Interviewer: The target is an LRAT domain-containing protein from perching birds (Passeriformes), possibly a single domain of it.

Target sequence: MHIPDMKDDKGDPKPGDLIEIKRGHDAHWALYVGDGYVIHVTPVDEGVASLAAESETSLIMKVKMEHLREVAGDDSWAVNNKYDQNCTPLPLNEIIWRAERCIGKDIVYDVFDFKSDDFVRKLRYGGQVSGTG

Starting minibinder: MEESEEEIRRDLEKLLKRLQEAEAKRGFSEEEVEKLKKFIDWIFSSLRHKYKKKYAKLLDKLKDEFIAFAERALERLRRKKQ

Where does the binder sit?

Designer: Its first helix lies along the target loops carrying V48, L51, E56 and T57. Its second covers a hydrophobic patch of target P43, L59, M61, V111, F112 and F114, and reaches a polar edge around R23, H25 and D75. Every structure and verdict here comes from computation, with no affinity measured.

Interviewer: Swaps are in the binder, and each candidate is compared with the baseline, the best design so far. How does A22E + D41L fare?

Designer: It is predicted to be neutral. In the first helix, position 22 shifts from target E56 to T57, and binder K25 loses its salt bridge to E56. In the second, leucine still touches target H25 but cannot make aspartate's hydrogen bond to that backbone.

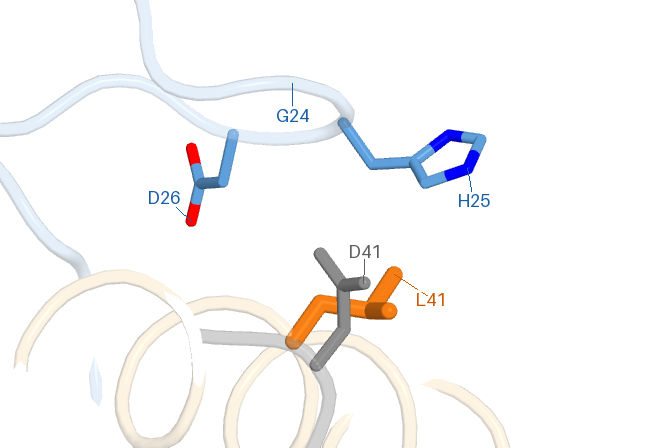
D41L beside target G24, H25 and D26, with the old side chain gray, the new one orange and target residues blue. Here and below, any dashes link polar atoms that lie close in one sampled model; the text counts only contacts that most of the models share.

Interviewer: What about R26K + L36I?

Designer: The pair scores level with the baseline. Binder R26 only grazes target T57 and F112, and lysine makes no lasting contact. I36 sits more firmly against target V111 and F112 than leucine does, a sensible hydrophobic match that brings no net gain.

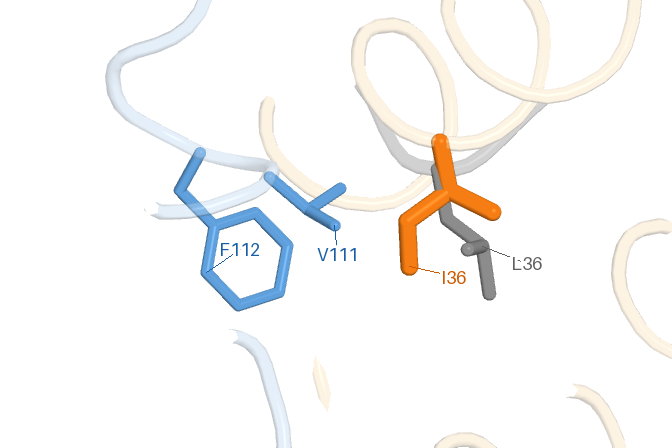
L36I with target V111 and F112.

Interviewer: And R18P + K35E?

Designer: Neutral again. Proline keeps arginine's contact with target E56 but loses L51, and it usually strains a helix. Position 35 rests on target F112 with either charge, perhaps because the side chain's carbon stem does the packing.

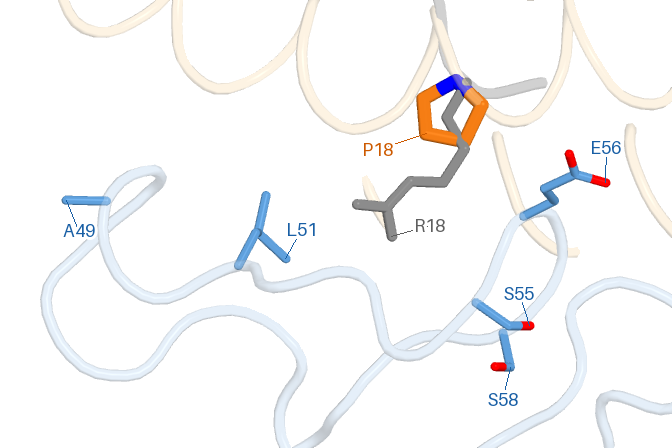
R18P near target L51, S55 and E56.

Interviewer: What happens with L19Q + H49Y?

Designer: That candidate scores below the baseline. Q19 trades leucine's packing on target T57 for a hydrogen bond to the E56 backbone. Y49 bonds to target E66 but gives up histidine's hydrogen bonds to R23, D75 and the V71 backbone. Either swap could be responsible.

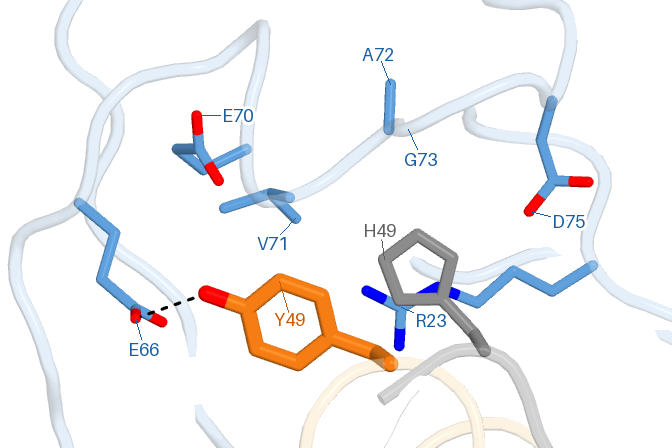
H49Y among target R23, E66, E70, V71 and D75.

Interviewer: How about R26M + D41S?

Designer: The prediction is essentially unchanged. M26 just brushes target E56, while S41 hydrogen-bonds to target D26 in place of the H25 backbone. Aspartate's particular bond seems dispensable.

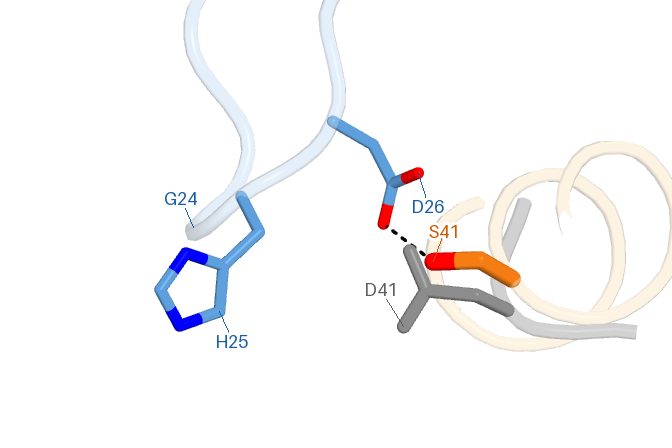
D41S beside target H25 and D26.

Interviewer: And L19V + F39Y?

Designer: These are predicted to be deleterious together. The shorter V19 loses target T57 and hardly reaches E56. Y39 keeps phenylalanine's neighbors, target L59, M61, V111 and F114, but brings a hydroxyl into that oily patch. Burying it may be costly, though valine's poorer reach and helix preference could also matter.

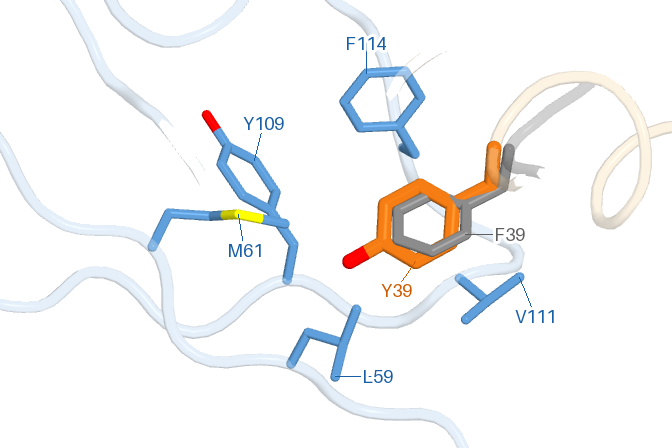
F39Y against target L59, M61, V111 and F114.

Interviewer: What does E13Q + H49K do?

Designer: It scores about the same as the baseline. Position 13 stays clear of the target. K49 keeps histidine's packing on target R23 and A72 and replaces its hydrogen bonds with a salt bridge to D75, apparently an even exchange.

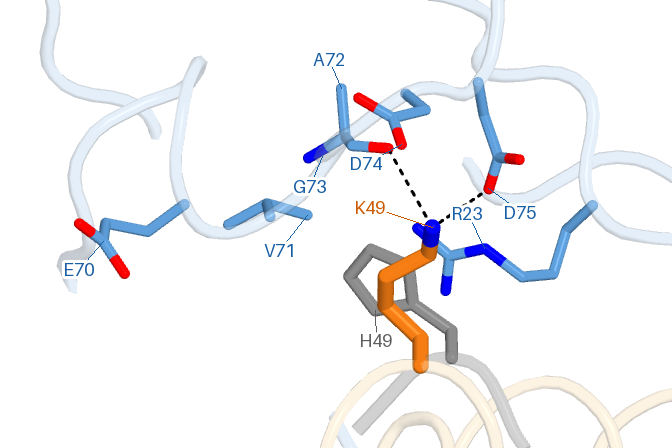
H49K with target R23, A72 and D75.

Interviewer: How does E3L + D41Y compare?

Designer: It scores above the baseline, and both swaps carry forward. Near the binder's N-terminus, E3 skims target E46, whereas leucine settles against G47. Y41 lies against target H25 without the old hydrogen bond, and binder D11 gains a bond to the target V48 backbone. Removing an acid near E46 may help, as may setting a ring against histidine, but the effects cannot be separated.

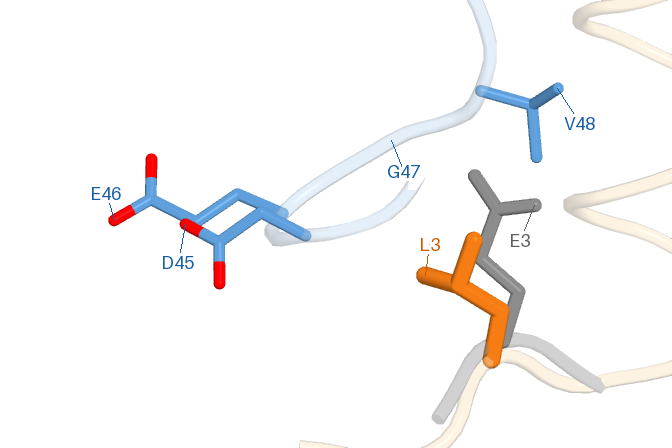
E3L beside target D45, E46, G47 and V48.

Interviewer: What about L3I + S45N + L47K?

Designer: The set is predicted to be neutral. I3 moves from target G47 to D45 and E46. N45 bonds to the backbone of target R23, which serine scarcely touches. K47 exchanges packing on target V44 and V48 for a bond to the V44 backbone. Polar gains may offset lost hydrophobic contact.

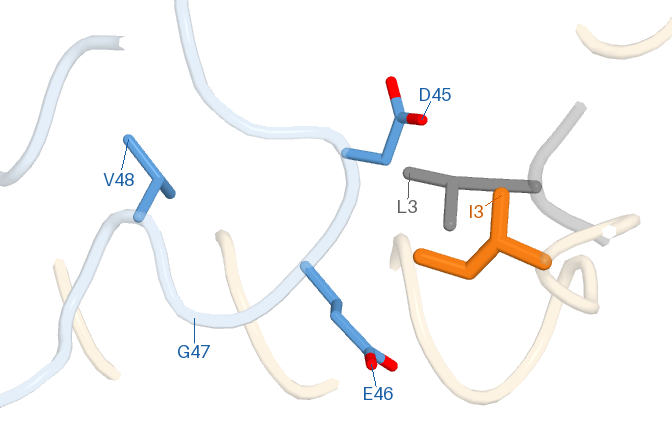
L3I near target D45, E46 and G47.

Interviewer: And L3R + L19E?

Designer: This one falls below the baseline. R3 leaves target G47 for E46 and bonds to its backbone. L19 only lightly touches target T57 and V111 in this baseline, and glutamate instead puts a negative charge near E56. That could be unfavorable, although R3 is not ruled out.

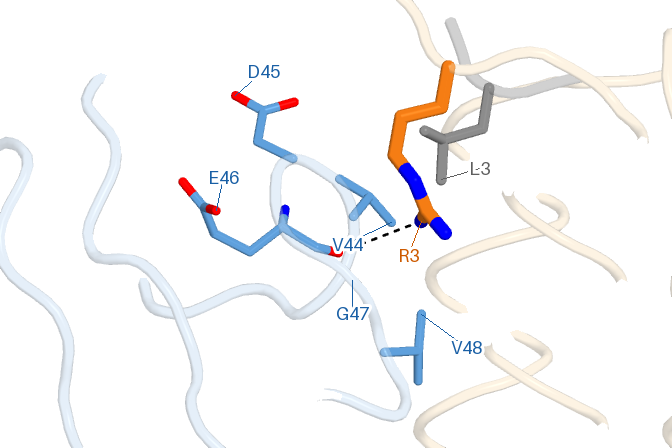
L3R with target E46, G47 and V48.

Interviewer: What comes of R26L + E32I?

Designer: The predicted effect is deleterious. L26 loses arginine's faint contact with target F112, while I32 packs against that ring as glutamate does. Binder K35 also comes off F112, and L15 off target L51. Adding hydrophobic residues at this edge may disturb the fit around them.

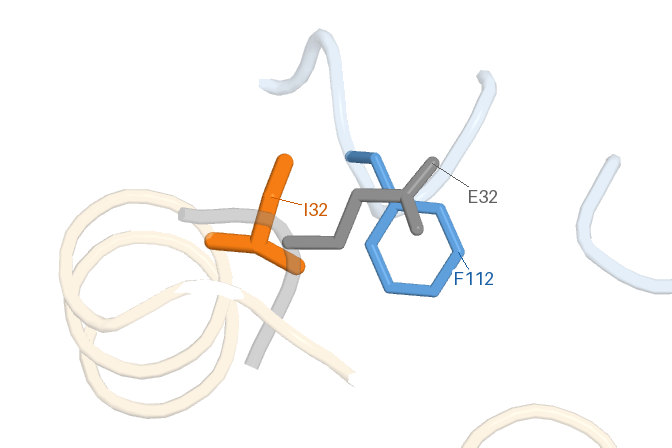
E32I against target F112.

Interviewer: How does E32Q + S45G score?

Designer: On a par with the baseline. Q32 keeps the contact with target F112, so a charge seems unnecessary there. Position 45 remains barely within reach of target R23.

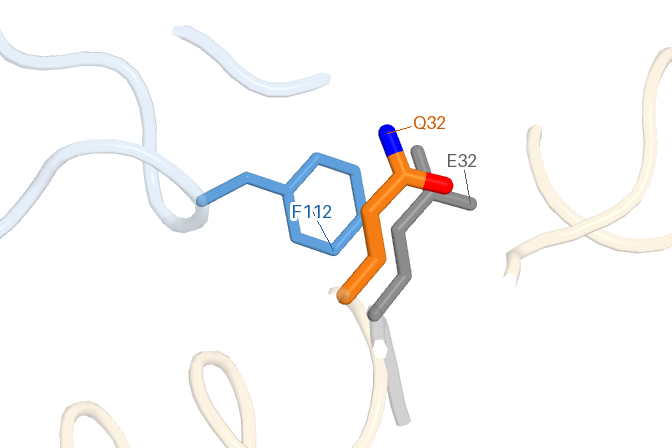
E32Q against target F112.

Interviewer: And I8Y + R18Y?

Designer: It scores below the baseline. Y8 makes fuller contact with target V48 than isoleucine does. Y18 touches target E56 and T57 but loses L51 and the bonds arginine now makes to the backbone of A52, S55 and E56. Binder K25 loses its salt bridge too. Arginine suits a loop offering backbone oxygens, yet proline was tolerated on the earlier baseline, so the blame is uncertain.

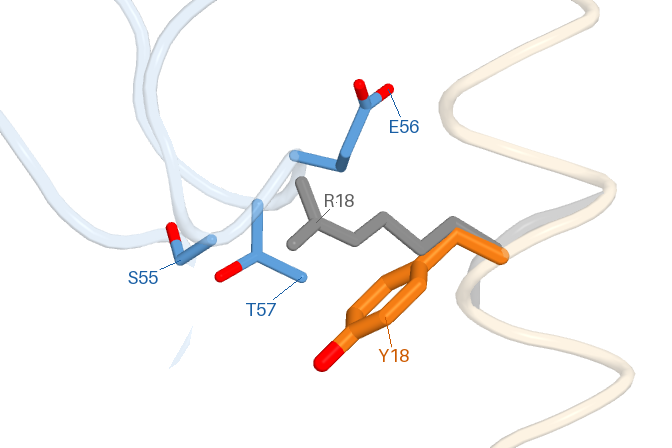
R18Y near target S55, E56 and T57, with the old binder laid onto the new pose.

Interviewer: What about I43Y + L47I?

Designer: They are predicted to be beneficial and become part of the baseline. In the second helix, I43 touches only target P43, while tyrosine extends to A49 and L59 as well. I47 keeps leucine's contacts with target V44 and V48. The ring's wider hydrophobic coverage is a plausible cause, though neither swap is tested alone.

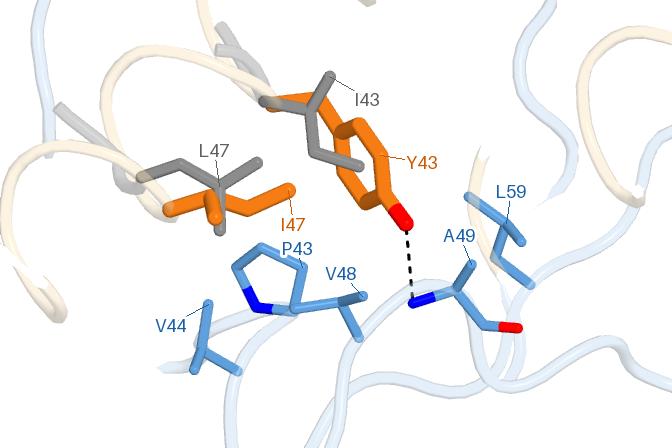
I43Y + L47I among target P43, V44, V48, A49 and L59.

Interviewer: How does M1S + H49V + Y51H fare?

Designer: It scores above the baseline, so all three are kept. S1 and H51 lose fleeting contacts with target E46 and V44, respectively. V49 gives up histidine's packing and its bonds to the target E70 and V71 backbone, and merely grazes that edge. Meanwhile binder S45 packs against target R23, S46 hydrogen-bonds to it, and Y43 reaches M61. A smaller residue at 49 may let the helix seat better, but the credit belongs to the set.

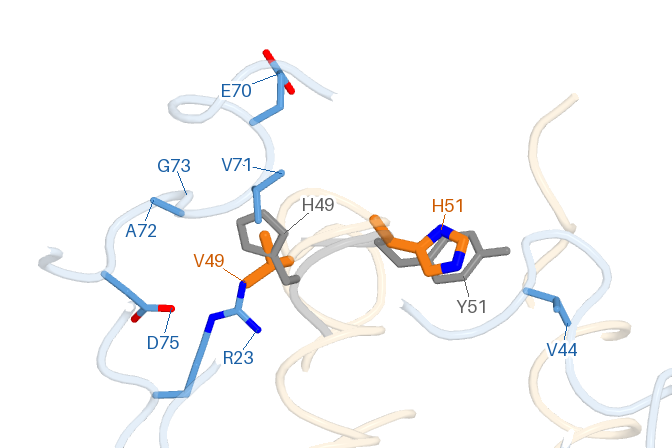
H49V + Y51H near target R23, V44, E70, V71 and A72.

Interviewer: And E2N + L19F?

Designer: The pair is predicted to be neutral. Position 2 has no stable target contact either way. F19 leans on target V111 rather than T57, so a large hydrophobic residue appears to have a choice of partners.

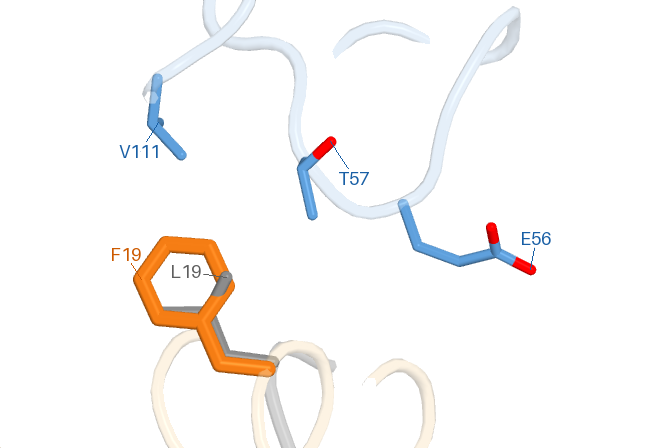
L19F with target E56, T57 and V111.

Interviewer: What about D11N + E32Q + S46N?

Designer: It matches the baseline. N11 moves from target V48 to E46, and Q32 stays on F112. Like serine, N46 bonds to target R23 and touches P43, suggesting that either small polar residue serves.

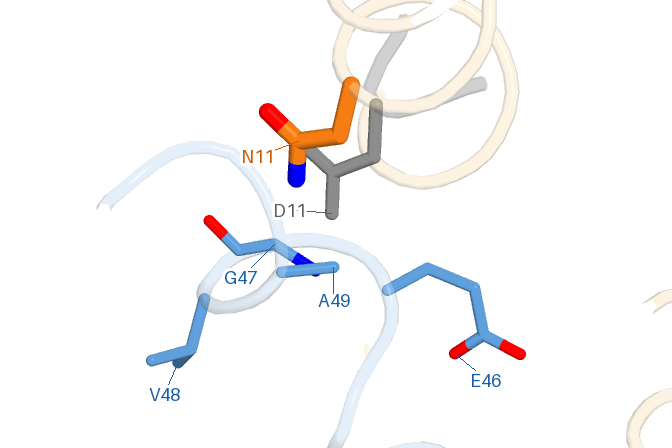
D11N near target E46, G47 and V48.

Interviewer: And D11N + L19F + S46N?

Designer: This is also predicted to be neutral. N11 loosens its contact with target V48, and F19 again turns to V111. N46 keeps target R23 and P43 and adds H28, while binder Y43 slips off M61. The baseline stands.

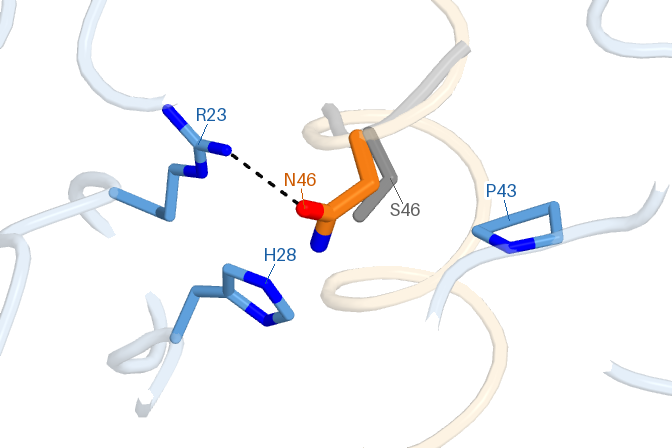
S46N with target R23, H28 and P43.

Interviewer: Which design is best overall?

Designer: The one carrying M1S + E3L + D41Y + I43Y + L47I + H49V + Y51H. It scores far above the start, with a confidently predicted interface.

Final sequence: SELSEEEIRRDLEKLLKRLQEAEAKRGFSEEEVEKLKKFIYWYFSSIRVKHKKKYAKLLDKLKDEFIAFAERALERLRRKKQ

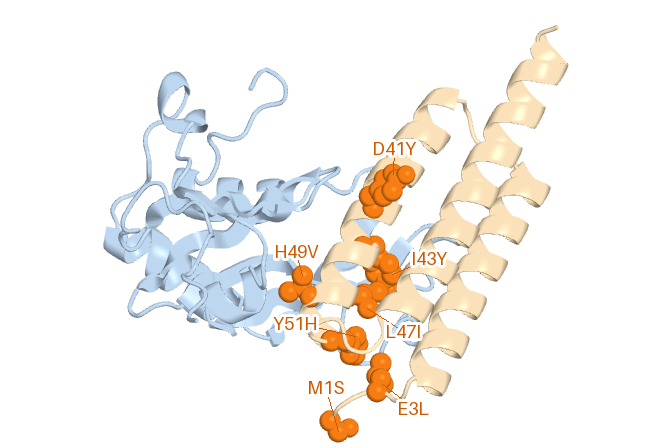
The whole final complex, with the target pale blue, the binder pale orange and side chains that differ from the start as orange spheres.

Interviewer: What does this target want from a binder?

Designer: The predictions favor an aromatic center on the second helix. Binder F39, W42 and Y43 together cover target P43, L59, M61, V111 and F114, supported by hydrophobic L36 and I47, with Y41 against target H25. Position 19 does best with leucine or phenylalanine.

Around that center they favor polar partners: serine or asparagine at binder 46 for target R23, with a small residue at 49 nearby, and glutamate or glutamine at 32 beside target F112. In the final model, binder R18 bonds to the target loop backbone, and K25, K50, K52 and K53 pair with target E56, D45, E70 and D74, respectively.

They disfavor candidates with a polar or shorter residue at 19, tyrosine at 39 or 49, tyrosines at 8 and 18, or hydrophobic residues at 26 and 32 together. Each warning comes from paired swaps, so treat it as provisional. An extra hydrogen bond is not enough to make a design better, since several candidates gain one and score no higher.